The target is ClpS from Paraburkholderia phymatum, an adapter protein that delivers substrates to the ATP-dependent Clp protease. The site comprises a loop and neighbouring helices, and the binder is a 76-residue minibinder.

Target sequence: MAIIPDKQDNTVLERQEQKLKPPAMFKVVLLNDDFTPMEFVVMIVQEYFNKDRETATQIMLKVHREGRGVCGVYTRDIASTKVEQVVTHARQAGHPLQCVMEEA

Starting binder: SESERLERRLAELVRTRAGVEDPEVVALGARLARESVERLPTGSEELEAEIEEAAFEKYAKRAERLERRRREAEQQ

Folding the sequences together gives this model.
Amino acid sequence: MAIIPDKQDNTVLERQEQKLKPPAMFKVVLLNDDFTPMEFVVMIVQEYFNKDRETATQIMLKVHREGRGVCGVYTRDIASTKVEQVVTHARQAGHPLQCVMEEA
Amino acid sequence: SESERLERRLAELVRTRAGVEDPEVVALGARLARESVERLPTGSEELEAEIEEAAFEKYAKRAERLERRRREAEQQ
Repeated sequence: MAIIPDKQDNTVLERQEQKLKPPAMFKVVLLNDDFTPMEFVVMIVQEYFNKDRETATQIMLKVHREGRGVCGVYTRDIASTKVEQVVTHARQAGHPLQCVMEEA
Repeated sequence: SESERLERRLAELVRTRAGVEDPEVVALGARLARESVERLPTGSEELEAEIEEAAFEKYAKRAERLERRRREAEQQ
């Protein structure tokens, strides 16, 4: 006589539901300061966020005018890596540029 | 670089007595703003005008901050 594996159905459904949920996405945001050169901000946006010069310039202007600008949206680990890369590069260049991430 | 030299000149003027309305301070700020446009060439005159305006505002804010620090140091 076959035994009905009751626990198998519940476990499979829970794992499938968890695997189907989309990952949280995060904005990577630059913050305005009075000391980081504008051309450095444009270069950062081009290099780390894959924007052309015109778009990167518009993001830089938004940062200046509004205090912050979104550079891109990524999964948590990628966003965290972008933040670390930007801050590390800015500090090596002697600039106080701040970069943060926030859930989208 | 030329921008770094001009930035030092701006700070010197503000530190030594010039206020933010001093014509030489304003002229240096305007020159620094123009240099920022030259380092960020675009194909759009409108975008370049926006860059120049933003750069001038940034240098004006720096001059104001330096002037405030100078006055505070003189009082305390």

The target loop runs from Asp33 to Pro37, and the helices present Met38, Glu39, Val42 and residues from Arg53 to Arg65. All replacements are in the binder. Every structure and outcome here is computed, with no laboratory measurement behind it.

## Positions 58 and 74

Changing lysine 58 to phenylalanine and glutamate 74 to alanine does essentially nothing to predicted binding. Lys58, in helix 3, hydrogen-bonds to the backbone of target Asp33 and Thr36. The ring instead lies against target Asp34, Phe35 and Thr36 and keeps the contact with Met38, so packing may compensate for the lost bonds. Position 74 makes no lasting contact either way. The starting design is kept.

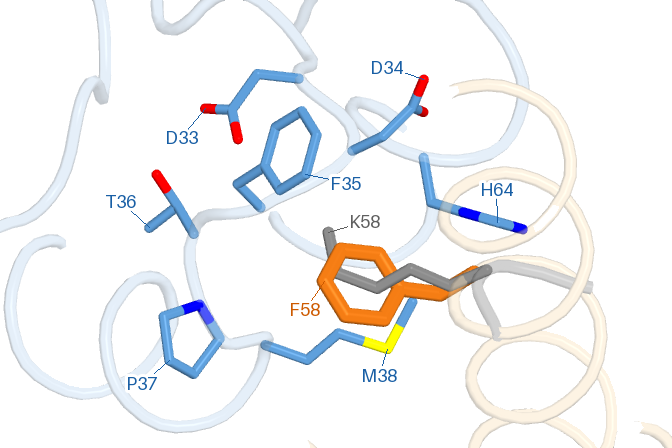
Lysine 58 to phenylalanine beside target Asp33 to Met38 and His64, with the old side chain gray, the new one orange and target residues blue. Only one of the repeated predictions is pictured each time, with dashes for its possible hydrogen bonds; the description keeps to bonds found in a majority of the models.

## Positions 50 and 65

With glutamate 50 to phenylalanine and arginine 65 to tyrosine, modelled binding seems far weaker than for the best design so far. These helix 3 residues originally form salt bridges, binder Glu50 with target Arg65 and binder Arg65 with target Asp34. Neutral rings can supply neither, which may be why the mutant cannot be placed reliably. It is dropped.

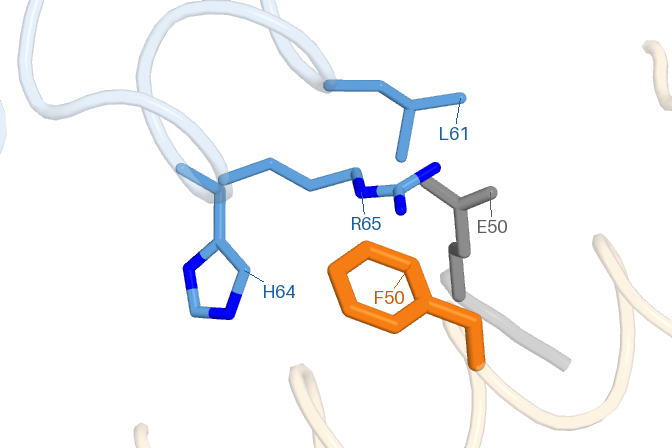
Glutamate 50 to phenylalanine near target Leu61, His64 and Arg65, with the old binder superimposed on the new pose.

## Positions 41 and 57

For proline 41 to glutamate with glutamate 57 to histidine, we would expect weaker binding. Loop residue Pro41 has a backbone hydrogen bond to target Arg53, whereas Glu41 only grazes target Glu54, although binder residues 39 and 40 take over bonding to Arg53. In helix 3, His57 loses the hydrogen bond to target His64. That loss, or a more flexible loop, could be responsible. Neither replacement is kept.

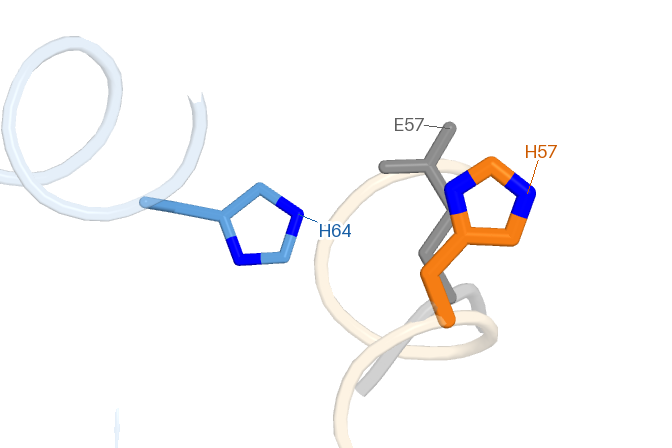
Glutamate 57 to histidine beside target His64.

## Positions 44 and 47

The prediction is that serine 44 to tyrosine with leucine 47 to threonine greatly weakens binding. Tyr44, at a previously unengaged loop position, hydrogen-bonds to target Glu54, and Thr47 in helix 3 bonds to target Gln58. However, Leu47's packing against target Glu54 and Thr57 disappears, as do Leu40's contact with target Val42 and Glu50's salt bridge. The new hydrogen bonds apparently cannot repay these losses, and the mutant is set aside.

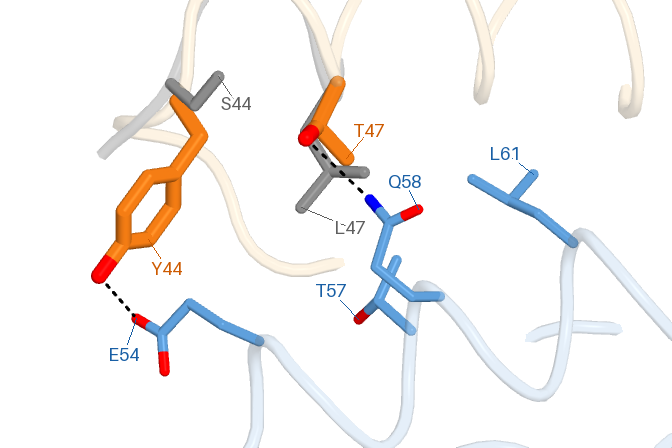
Leucine 47 to threonine and serine 44 to tyrosine near target Glu54, Thr57, Gln58 and Leu61.

## Positions 27, 44 and 58

Together, alanine 27 to serine, serine 44 to aspartate and lysine 58 to phenylalanine are expected to raise affinity. Ser27 in helix 2 stays off the interface, and Asp44 sits near the like charge of target Glu54. Phe58 again trades hydrogen bonds for packing, and now binder Arg65, Leu66 and Arg69 also gather around target Phe35. This cluster may help, but the earlier Phe58 mutant showed no gain, so no single replacement can be credited. All three are carried forward.

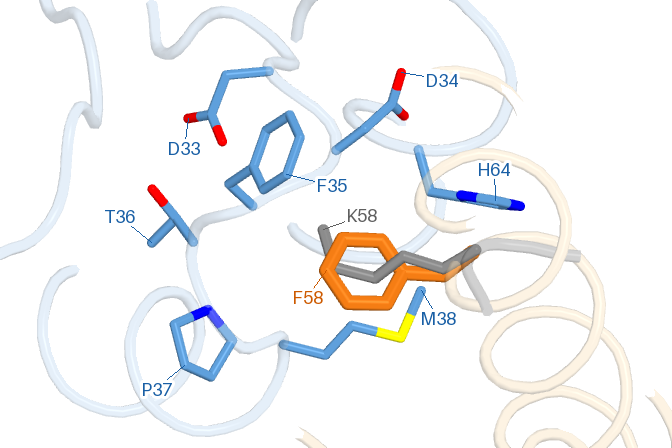
Lysine 58 to phenylalanine with target Asp33 to Met38 and His64.

## Positions 64 and 69

The mutant with glutamate 64 to arginine and arginine 69 to glutamate looks, as modelled, neither better nor worse than the best design so far. Both lie in helix 3, where position 64 has no stable target partner. Positions 66 and 69 let go of target Phe35 while Phe58 gains target Pro37, suggesting that those outer contacts are dispensable. The mutant is not adopted.

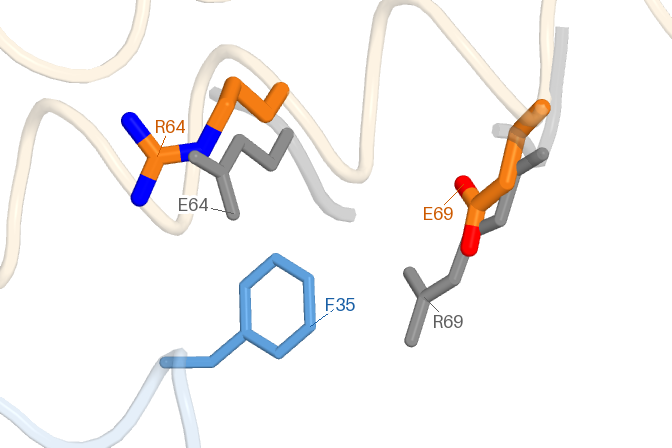
Arginine 69 to glutamate and glutamate 64 to arginine, shown with target Phe35.

## Positions 40, 47 and 66

Changing leucine 40 to arginine, leucine 47 to serine and leucine 66 to tryptophan sharply reduces predicted binding. Loop residue Leu40 had nestled against target Met38, Glu39 and Val42, Leu47 against target Thr57, and Leu66 against target Phe35. Introducing charge, polarity and bulk at these points plausibly spoils the fit, but the mutant's placement is too uncertain to say how. It is discarded.

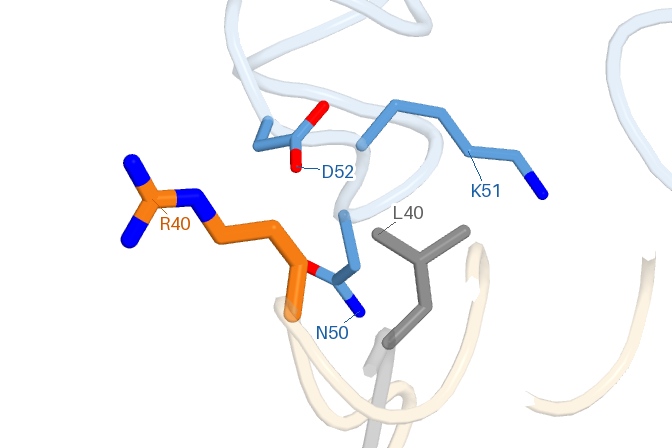
Leucine 40 to arginine near target Asn50, Lys51 and Asp52, with the old binder overlaid on the new pose.

## Positions 42, 54 and 57

With threonine 42 to glutamate, alanine 54 to histidine and glutamate 57 to glutamine, computed binding strength seems far lower. Loop residue Thr42 had no persistent contact, but Ala54 and Glu57 in helix 3 both engaged target His64. Histidine may be too large for the alanine's space, although no dependable complex emerges to show this. None is retained.

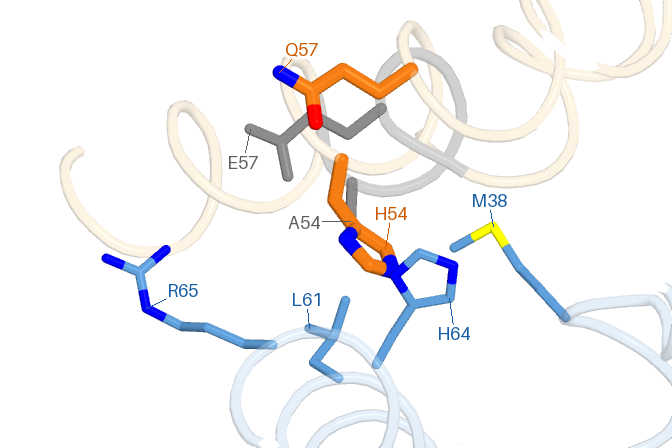
Alanine 54 to histidine and glutamate 57 to glutamine near target Met38, Leu61, His64 and Arg65.

## Position 28

For leucine 28 to arginine, we would expect stronger binding than for the best design so far. Neither side chain at this helix 2 position holds a target contact, so direct contacts do not explain the gain. Elsewhere, Ala54 and Ala55 replace Phe58 against target Met38, and Thr42 hydrogen-bonds to target Glu54, suggesting a shift in seating. Arg28 is carried forward.

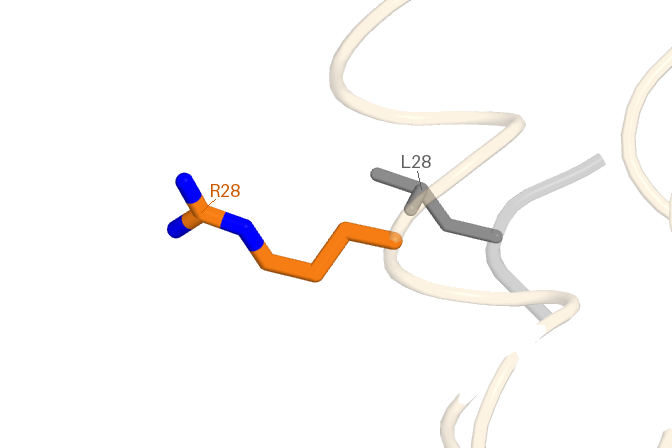
Leucine 28 to arginine, with no target residue near enough to draw.

## Positions 40 and 51

The prediction is that leucine 40 to lysine with isoleucine 51 to asparagine severely weakens binding. Leu40 had covered target Met38, Glu39 and Val42, and Ile51 in helix 3 had rested on target Thr57. The mutant finds no convincing position, perhaps because charged and polar groups are costly to bury there. It is rejected.

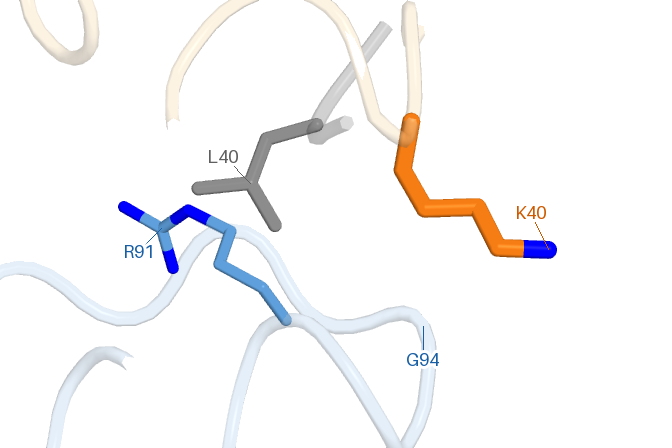
Leucine 40 to lysine near target Arg91 and Gly94, with the old binder superimposed on the new pose.

## Position 62

Arginine 62 to phenylalanine is expected to leave affinity about the same. Arg62 in helix 3 only brushes target Asp34 and Phe35, and Phe62 makes no lasting contact, so there is probably little to lose. Arg62 stays.

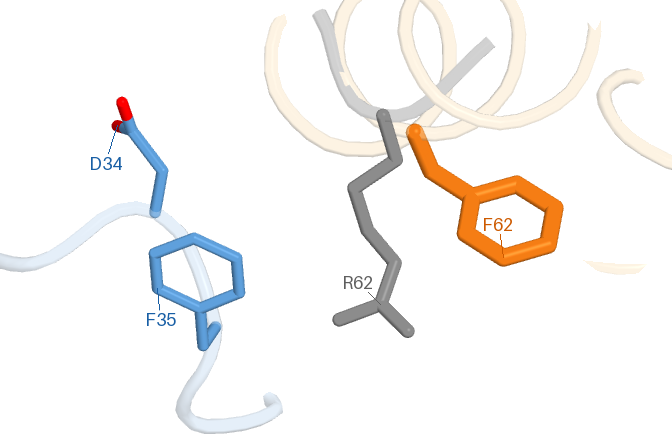
Arginine 62 to phenylalanine near target Asp34 and Phe35.

## Positions 54 and 62

The mutant with alanine 54 to serine and arginine 62 to phenylalanine looks, in prediction, like a far worse binder. Because Phe62 alone is neutral, the result points to Ser54, at least in this pairing. Ala54 fits against target Met38 and His64, where a hydroxyl may lack room or a bonding partner. No reliable pose results, and the mutant is dropped.

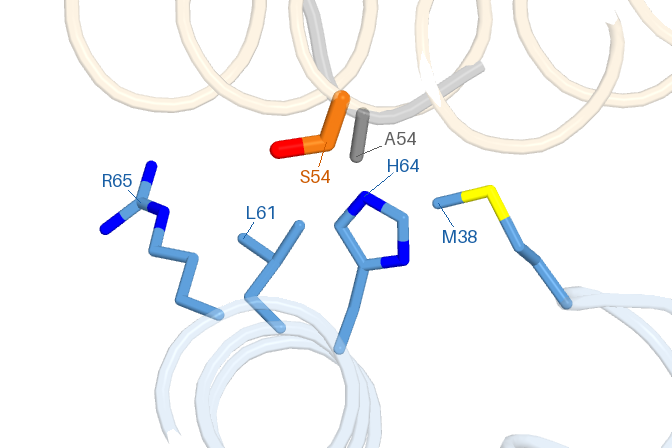
Alanine 54 to serine near target Met38, Leu61, His64 and Arg65.

## Positions 36 and 58

With serine 36 to tyrosine and phenylalanine 58 to leucine, modelled binding seems much weaker. Ser36 in helix 2 had hydrogen-bonded to target Glu39, and Phe58 had spanned target Asp34 to Pro37. Tyrosine may crowd the first site, or leucine may cover the second poorly; the uncertain pose cannot distinguish these. Neither is kept.

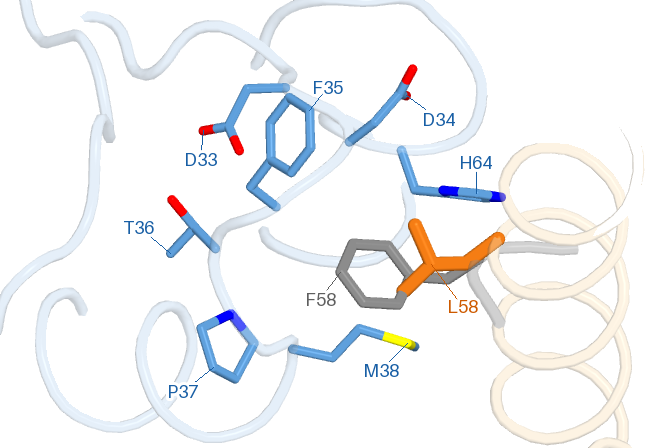
Phenylalanine 58 to leucine beside target Asp33 to Met38 and His64.

## Positions 62 and 64

Changing arginine 62 to methionine and glutamate 64 to arginine improves predicted binding. Arg62's slight contact with the target loop disappears, neither new residue steadily touches the target, and Thr42 loses its hydrogen bond. The contacts therefore leave the gain unexplained. Both replacements are kept.

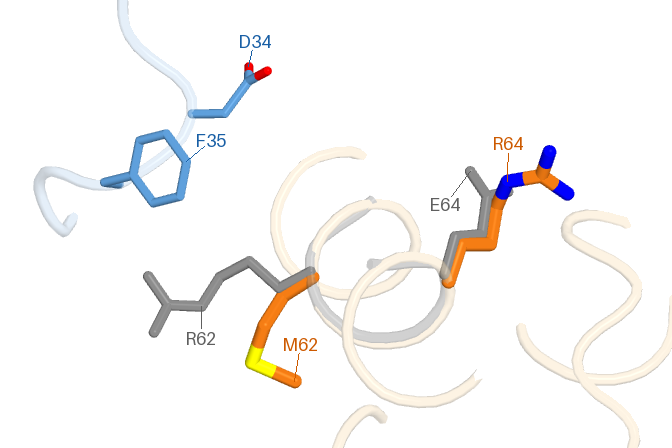
Arginine 62 to methionine and glutamate 64 to arginine, shown with target Asp34 and Phe35.

## What the target wants

The best design overall carries Ser27, Arg28, Asp44, Phe58, Met62 and Arg64. Its interface is confidently modelled, and it is predicted to bind far better than the starting design.

Final binder: SESERLERRLAELVRTRAGVEDPEVVSRGARLARESVERLPTGDEELEAEIEEAAFEFYAKMARRLERRRREAEQQ

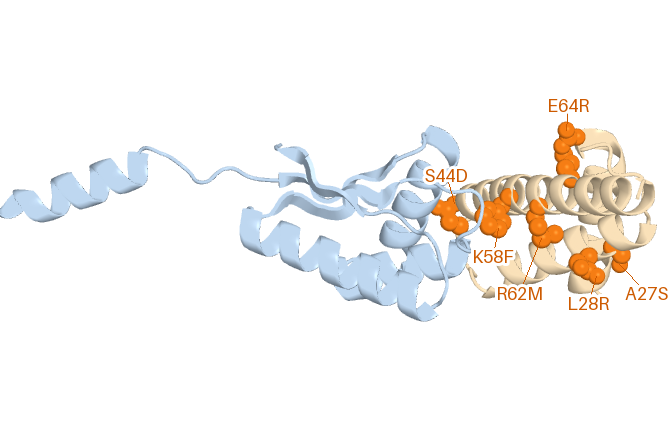
The final complex, with the target pale blue, the binder pale orange and side chains that differ from the start as orange spheres.

The predictions favor a nonpolar centre: Leu40 against target Met38 and Val42, Leu47 and Ile51 along target Glu54 and Thr57, a small Ala54 against target Met38 and His64, and an aromatic Phe58 over the target loop. Polar residues surround it, with Ser36 and Arg39 meeting target Glu39, Glu57 meeting target His64, and binder Lys61 and Arg65 meeting target Asp34.

They disfavor charged or polar residues at binder positions 40, 47 and 51, larger or more polar ones at 54, and aromatic rings at 50 and 65 together, although most of this evidence comes from combined replacements. They also reward some changes outside the interface, as Arg28 shows.